Substitutions in an antibody Fv against a winged helix-turn-helix protein

The target is a winged helix-turn-helix domain-containing protein from an unclassified Halobaculum, possibly a single domain of it: MPETTQNRWEEEDMKRQRLSEPSGWLHLTSNDHAQLLVDALIDGYPDSFNKTELADFAGVSRDTVYDHIELLEELDVAEDVNRGKQTRYRFDPDSDVSDAILAVDAAVQSAQEMDENC

The starting Fv, with VH and VL each numbered sequentially: VH: EVQLQESGPGLVKPSETLSLTCTVSGFSVSRLHISWVRQPPGKGLEWLGVMDVLGRTSYNSVFKSRLTISKDNSKNQVSLKLSSVTAADTAVYYCARLESLYGGFHYWGQGTLVTVSS VL: DIVLTQSPDSLAVSLGERATINCRASESPPEGSVTLLHWFQQKPGQPPKLLIYRASRRASGIPDRFSGSGSRTDFTLTISSLQAEDVAVYYCHQLVDNPHTFGGGTKVEIK

Predicted structure:
């Protein structure tokens, strides 16, 4: 087997492996629509949203909210806030994943501000 | 850099309507909760109300019957109207962003003094 | 409405000594709710400045001599070693329930 062919096969296998068995980082960050939902939930806190309100505020379809909100609940990034009525969602600031998201957001903003000031 | 700036008449006659505008620069008002807070001379802070990211309002119950907060996304502004003013409404008026999950998204305007006098 | 009662109304503390400010809420948030209680510092002629958010977390750029603690109805702001620049009025503020409210303020001075 030529070295070039062997290296190409190994690279494709590694990409496939990463995508099929994602790390926590890839699991959280691999979908742009889920990230827009997280961004909207953070912006809106402490308010809660029904699916239509969240879709409108995040700039995505209601079907996109339906497709991704369960993942955000599984990660404890979003919580279902029952007011004795329809299901409403809110950012859950007390989870480890949410704390990490907020810390990353703050760190990125800080790094960008320092670069602009230099 | 996000900045909030209050503007409006510094002198208002009793029984008339106090009208102020908060102009937001450096960020979209559509993604901010904007609160109005006032401070009578030599006294403490009084929360008046908030315009949330969904365009909903909540008011301090003491002022609810006289208070209107509105938002104009195209001008990046949030406005305050307080009707039937008396000398007791003389205060420095602030607009502020008070809802944050971390220490880096809190902003206050510089404040504007409104005097209610004949 | 949630009423926030601060004590004391004023406090005189020697440089380098501890200052303790209390804030008591008239109602407890529902069990499991996030505590949205903030502490602000205000110096004459300036707007308020965020010190502590969510009861116990220091805002960006705030010295570690400032700390917050408490839960449910009883909250405390502590300045572990008072500095001259800490002379100000301090306010607690809650966003747990509408209407959002402020405490009456505590003026801190150097003894």
């Amino acid at each position: 087997m030529p070295e070039t062919t062997q290296n190409r096969w190994e690279e494709e296998d590694m990409k496939r492996q990463r995508l099929s068995e994602p790390s926590g980082w890839l699991h959280l960050t691999s979908n742009d629509h889920a990230q827009l939902l997280v961004d909207a939930l953070i912006d809106g806190y402490p308010d809660s949203f029904n699916k239509t309100e969240l879709a409108d505020f995040a700039g995505v379809s209601r079907d996109t909210v339906y497709d991704h909100i369960e993942l955000l609940e599984e990660l404890d990034v979003a919580e279902d806030v029952n007011r004795g009525k329809q299901t409403r969602y809110r950012f859950d600031p007390d989870s480890d994943v949410s704390d990490a998201i907020l810390a990353v957001d703050a760190a990125v903003q800080s790094a960008q501000e320092m670069d602009e000031n230099c | 850099e996000v900045q909030l700036q209050e503007s409006g008449p510094g002198l208002v006659k009793p029984s008339e309507t106090l009208s102020l505008t908060c102009t937001v620069s450096g960020f979209s008002v559509s993604r901010l909760h904007i609160s109005w807070v006032r401070q009578p001379p030599g006294k403490g802070l009084e929360w008046l109300g908030v315009m949330d990211v969904l365009g909903r309002t909540s008011y301090n119950s003491v002022f609810k019957s006289r208070l209107t907060i509105s938002k104009d996304n195209s001008k990046n502004q949030v406005s305050l109207k307080l009707s039937s003013v008396t000398a007791a409404d003389t205060a420095v008026y602030y607009c502020a962003r008070l809802e944050s999950l971390y220490g880096g998204f809190h902003y206050w305007g510089q404040g504007t003094l409104v005097t209610v006098s004949s | 409405d949630i009423v926030l009662t601060q004590s004391p109304d004023s406090l005189a503390v020697s440089l380098g000594e501890r200052a303790t400010i209390n804030c008591r809420a008239s109602e407890s948030p529902p069990e499991g709710s996030v505590t949205l209680l903030h502490w602000f510092q205000q110096k004459p002629g300036q707007p308020p400045k965020l010190l502590i958010y969510r009861a116990s977390r220091r805002a960006s750029g705030i010295p570690d001599r400032f700390s917050g603690s408490g839960s449910r109805t009883d909250f405390t702001l502590t300045i572990s070693s008072l500095q001259a620049e800490d002379v100000a009025v301090y306010y607690c503020h809650q966003l747990v329930d509408n209407p959002h409210t402020f405490g009456g303020g505590t003026k801190v001075e150097i003894k």

All structures and effects described here come from computation, and none was measured in an experiment.

The first candidate combines VH R97Q with VL L36H and is predicted to impair binding severely. In the starting design, which serves as the template, VH Arg97 only grazes target Asp43, while VL Leu36 rests against target Tyr45 and Pro46. A polar histidine may suit that nonpolar patch poorly, but the candidate cannot be placed reliably on the target.

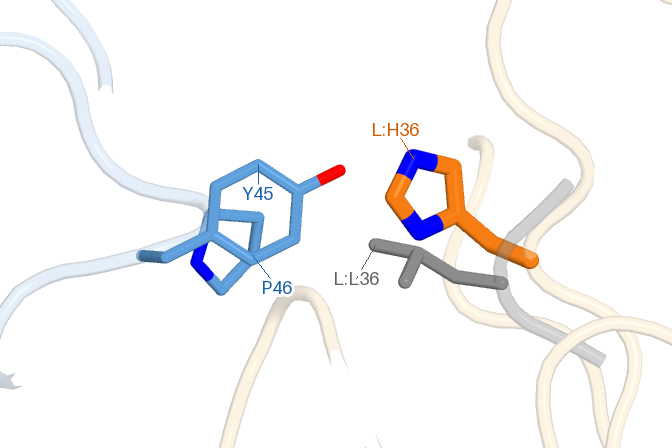
VL L36H beside target Tyr45 and Pro46, overlaid on the earlier pose, with the old side chain gray, the new one orange and target residues blue. In every panel, a dashed line is a polar contact in that particular model; only those that persist from model to model count as bonds in the text.

VH R97N with VH L101V is also predicted to impair binding. VH Leu101 reaches into a hydrophobic cluster formed by target Ile42, Tyr45, Phe91, Pro93 and Leu102. The shorter valine may underfill it, although the pose is too uncertain to tell.

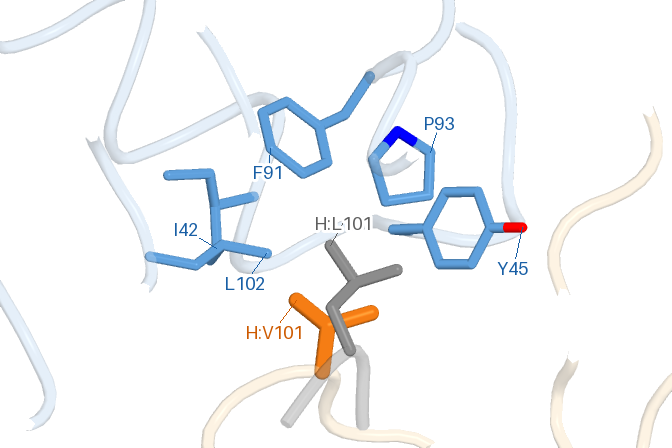
VH L101V among target Ile42, Tyr45, Phe91, Pro93 and Leu102.

With VH S58D, VH Y102R and VL L36E, the prediction is impaired binding. VH Ser58 has no lasting contact, whereas VH Tyr102 lies against target Leu102 and hydrogen-bonds to target Asp105. Charges replace both residues as well as VL Leu36, and without a dependable pose their effects cannot be separated.

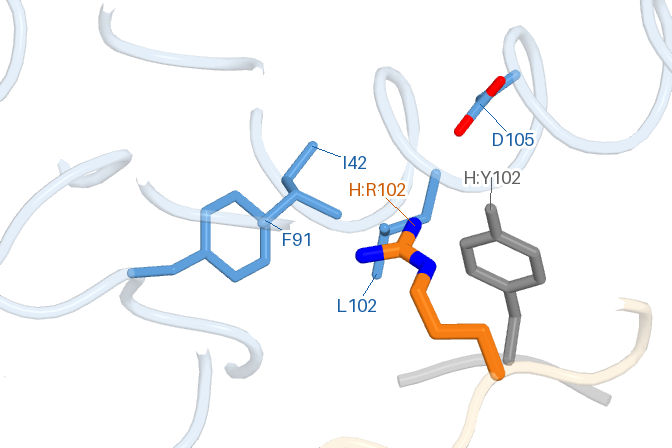
VH Y102R overlaid on the earlier pose, near target Ile42, Phe91, Leu102 and Asp105.

A candidate carrying VH L54Y, VH L101R and VL R57K is predicted to impair binding. In the template, VH Leu54 meets target Phe49 and VL Arg57 forms a salt bridge with target Asp99. The new pose is unresolved, but directing a charged arginine into the hydrophobic cluster is a plausible cost.

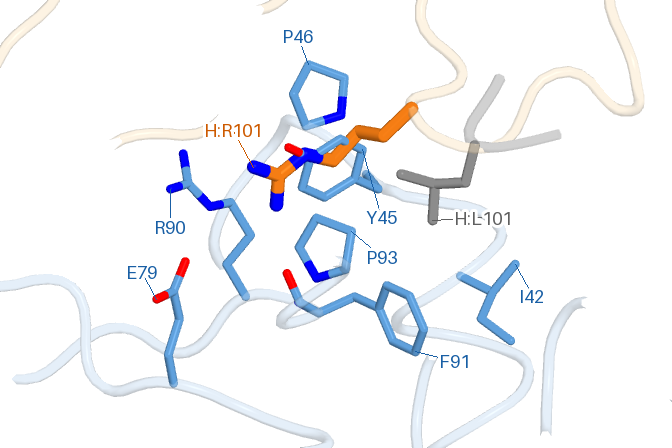
VH L101R overlaid on the earlier pose, near target Ile42, Tyr45, Phe91 and Pro93.

Pairing VH S30D with VH L54F is predicted to impair binding, again with no trustworthy pose. VH Ser30 skims target Phe57, on a surface that also carries several acids. An added negative charge could be unwelcome there, or an aromatic ring at VH position 54 could crowd target Phe49.

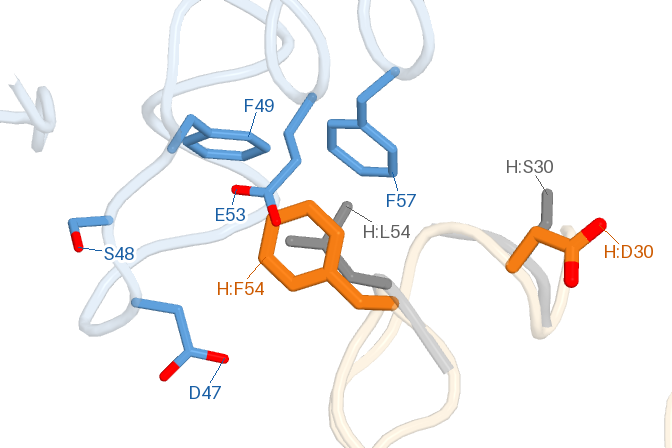
VH L54F and VH S30D with target Asp47, Phe49, Glu53 and Phe57.

Together, VH H33Q, VH D52K and VH Y102R are predicted to improve binding, and this candidate becomes the template. VH Gln33 preserves the histidine's hydrogen bonds to the backbone of target Gly44 and Tyr45. VH Lys52 removes a like-charge encounter with target Asp47. VH Arg102 lies along target Ile42 and forms salt bridges with target Asp39, Asp43 and Asp105, while VL Arg54 loses its bridge to target Asp94. A better match to the acidic surface probably explains the gain. The same arginine appeared in a candidate that fared worse, so its companions matter.

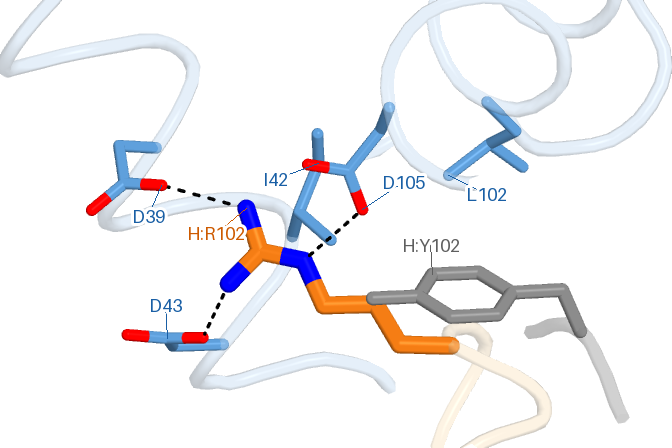
VH Y102R with target Asp39, Ile42, Asp43, Leu102 and Asp105.

VH V53P and VH F105Q are predicted to improve binding further, and both enter the template. Proline keeps the valine's contact with target Phe57, while glutamine gives up the phenylalanine's contact with target Gln109. VH Lys52 now bridges to target Asp47 and VH Arg102 hydrogen-bonds to the backbone of target Asp39, though VL Arg57 lets go of target Asp99. Proline may help by stiffening CDR-H2, but its share is not isolated.

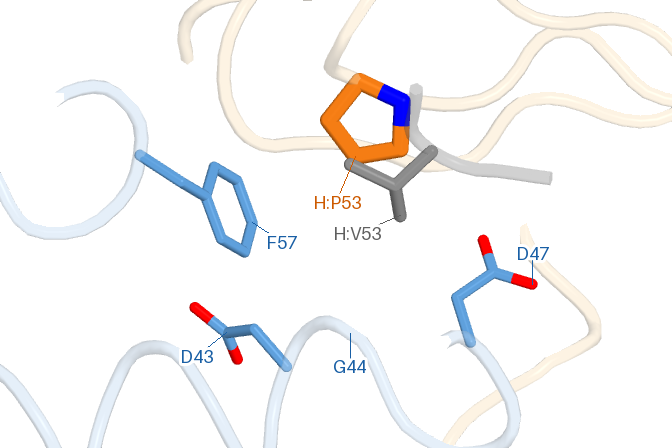
VH V53P with target Asp43, Gly44, Asp47 and Phe57.

VL G32P with VL S33Y leaves predicted binding about the same. Proline loses the glycine's faint contact with target Asp94, and tyrosine settles against that aspartate, whereas the serine only brushed target Tyr45. This exchange of peripheral contacts seems to offer little, and the template stays.

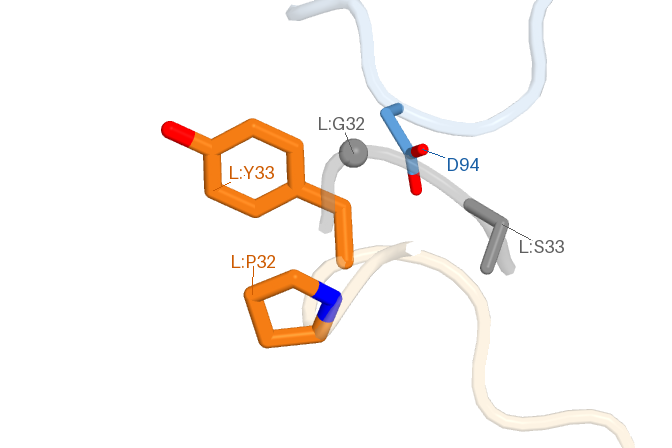
VL S33Y and VL G32P near target Asp94, with the old binder overlaid on the new pose.

For VH L54V with VH R97Y, predicted binding is likewise essentially unchanged, and neither is adopted. Valine retains target Phe49 but no longer reaches target Glu53 and Phe57. Tyrosine stays as marginal to target Asp43 as the arginine was, and VH Gln33 gains backbone hydrogen bonds. Arginine thus appears dispensable at VH position 97, at least when a large side chain replaces it.

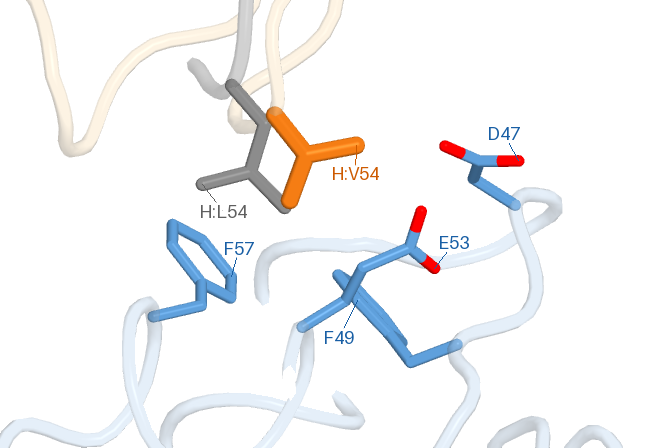
VH L54V with target Asp47, Phe49, Glu53 and Phe57.

Combining VH K52D with VL G32R makes no appreciable difference to predicted binding, so the template is kept. Aspartate trades the salt bridge with target Asp47 for a like-charge encounter, while the arginine only skirts target Asp94 and Asp96. Either the lysine contributes little, or that arginine and a regained hydrogen bond from VH Gln33 offset its loss.

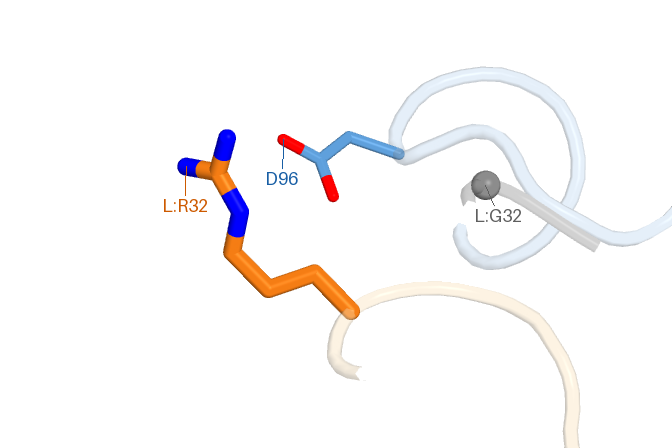
VL G32R near target Asp96, with the old binder overlaid on the new pose.

VH L101I with VH R102V is predicted to impair binding greatly, and no reliable pose emerges. Isoleucine branches closer to the backbone than leucine and may fit the hydrophobic cluster less well. Valine cannot supply the arginine's salt bridges to target Asp39, Asp43 and Asp105.

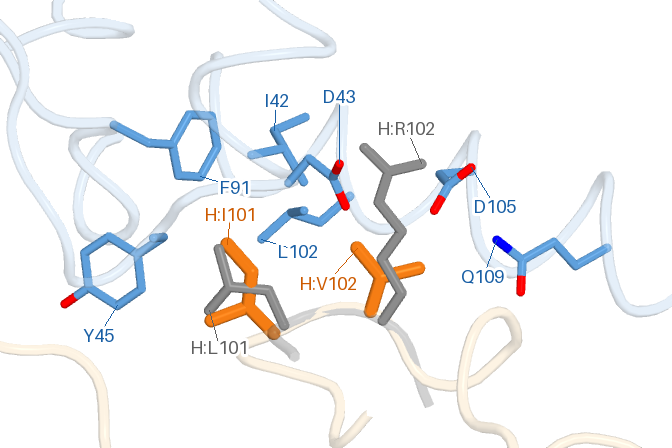
VH L101I and VH R102V with target Ile42, Asp43, Tyr45, Phe91, Leu102 and Asp105.

The substitutions VH E99D and VH G104N are predicted to improve binding and are carried into the template. The aspartate lightly touches target Tyr45, where the glutamate had no stable partner. Asparagine turns the glycine's glancing approach to target Gln109 into close contact and a hydrogen bond, and VL Arg57 recovers target Asp99. The pairing of amides, each able to donate and accept hydrogen bonds, is a likely contributor.

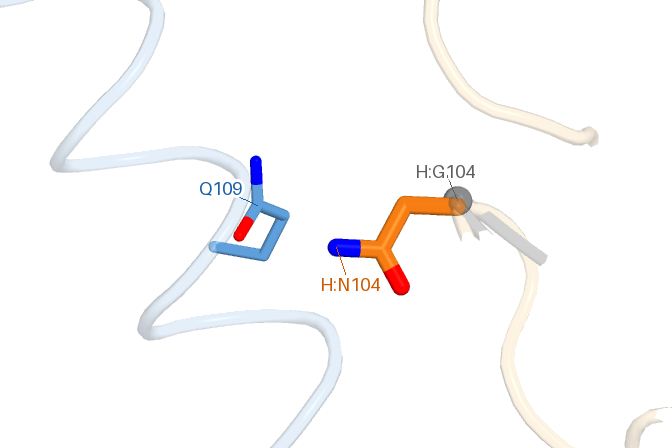
VH G104N beside target Gln109.

VH R102G, VL E31N and VL R54L together are predicted to impair binding sharply. Glycine forfeits the arginine's hold on the acidic helical surface, and leucine removes the salt bridge from VL Arg54 to target Asp99. VH Lys52 also loses its bridge to target Asp47. Asparagine relieves a like-charge approach to target Glu79, and VL Arg57 gains contacts, but these apparently cannot compensate.

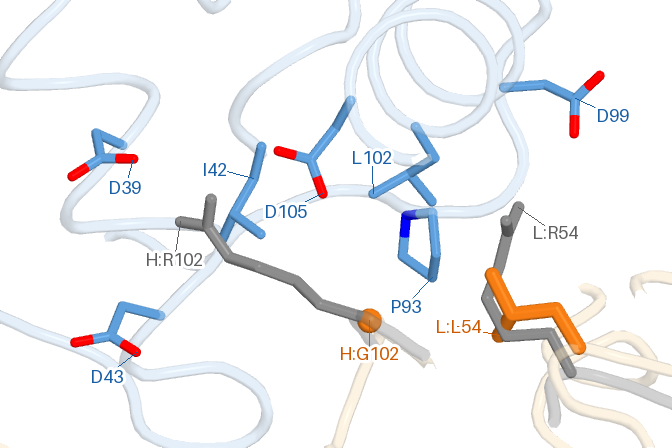
VH R102G and VL R54L with target Asp39, Asp43, Asp99, Leu102 and Asp105.

A candidate with VH G55D, VH G103P and VL L36E is predicted to improve binding and replaces the template. Neither VH position has a lasting target contact before or after, and the glutamate leaves the leucine's place against target Tyr45 to graze target Pro93. VH Gln33 gains backbone hydrogen bonds to target Asp43 and Gly44, and VH Arg56 meets target Phe49, but VH Arg102 loses its bridges to target Asp39 and Asp105. The contacts do not clearly explain the gain; altered loop shape is one possibility.

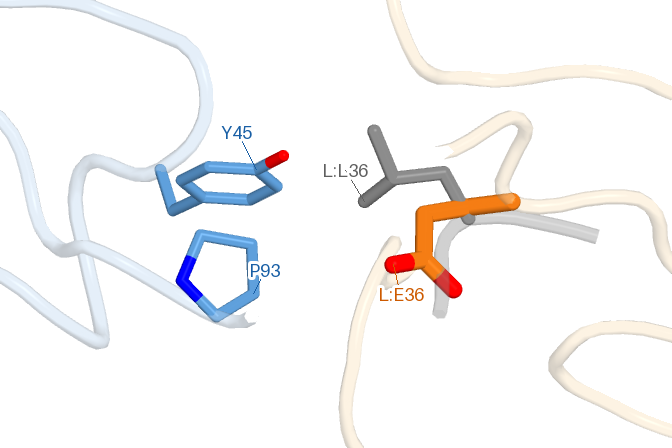
VL L36E with target Tyr45 and Pro93.

VH S30F, VH P53M and VL V96Y are predicted to impair binding. Phenylalanine touches target Phe57 as lightly as the serine did, and tyrosine loses the valine's slight contact with target Pro46. Methionine extends the proline's contact with target Phe57 to Gly44 and Phe49, yet VH Ser100 leaves target Tyr45 and VH Arg102 leaves target Leu102. Extra bulk may unseat CDR-H3.

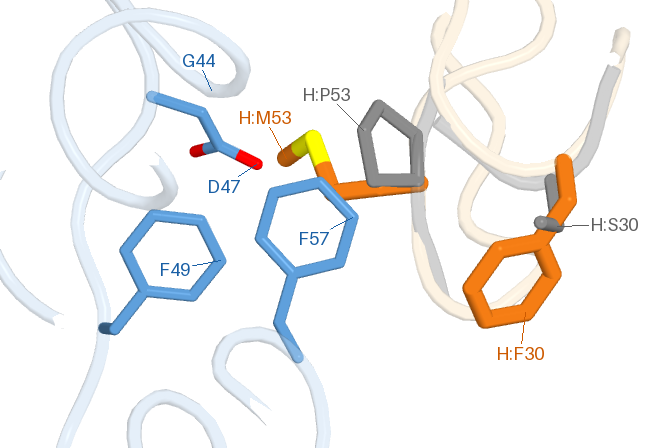
VH P53M and VH S30F with target Gly44, Asp47, Phe49 and Phe57.

The best design overall is therefore the template containing VH H33Q, D52K, V53P, G55D, E99D, Y102R, G103P, G104N and F105Q, together with VL L36E. It is predicted to bind far better than the starting Fv, with a confidently modelled interface.

Its sequence: VH: EVQLQESGPGLVKPSETLSLTCTVSGFSVSRLQISWVRQPPGKGLEWLGVMKPLDRTSYNSVFKSRLTISKDNSKNQVSLKLSSVTAADTAVYYCARLDSLRPNQHYWGQGTLVTVSS VL: DIVLTQSPDSLAVSLGERATINCRASESPPEGSVTELHWFQQKPGQPPKLLIYRASRRASGIPDRFSGSGSRTDFTLTISSLQAEDVAVYYCHQLVDNPHTFGGGTKVEIK

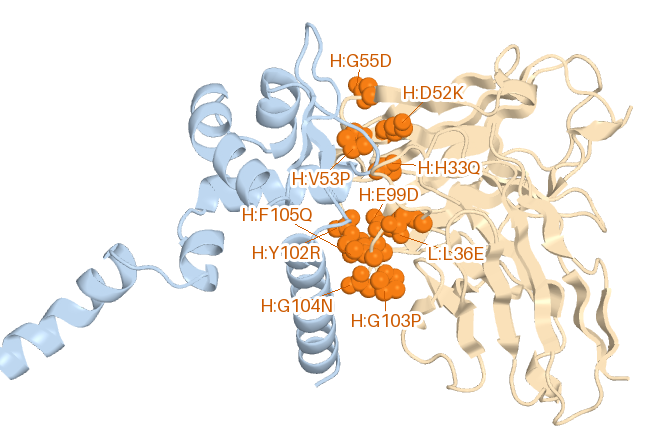
The final complex, with the target pale blue, the binder pale orange and the side chains that differ from the start as orange spheres.

Against this target, the predictions favor a hydrophobic anchor surrounded by positive charges. Leucine at VH position 101 occupies the cluster of target Tyr45, Phe91, Pro93 and Leu102, while the compact, nonpolar VH Pro53 and Leu54 cover target Phe57 and Phe49. Arginines suit the surrounding acids: VH Arg31 pairs with target Asp39 and Asp43, VH Arg102 with Asp43, VH Arg56 with Asp47 and Glu53, and VL Arg54 with Asp99. Amides suit the neutral polar groups, with VH Gln33 bonding to the target backbone from Asp43 to Tyr45, and VH Asn104 and Gln105 to target Gln109. The case for lysine at VH position 52 is weaker.

The predictions disfavor replacing VH Leu101, placing a small uncharged residue at VH position 102, and adding bulk at VH positions 53 and 54. Because every substitution was tested alongside others, these preferences remain inferences from combinations.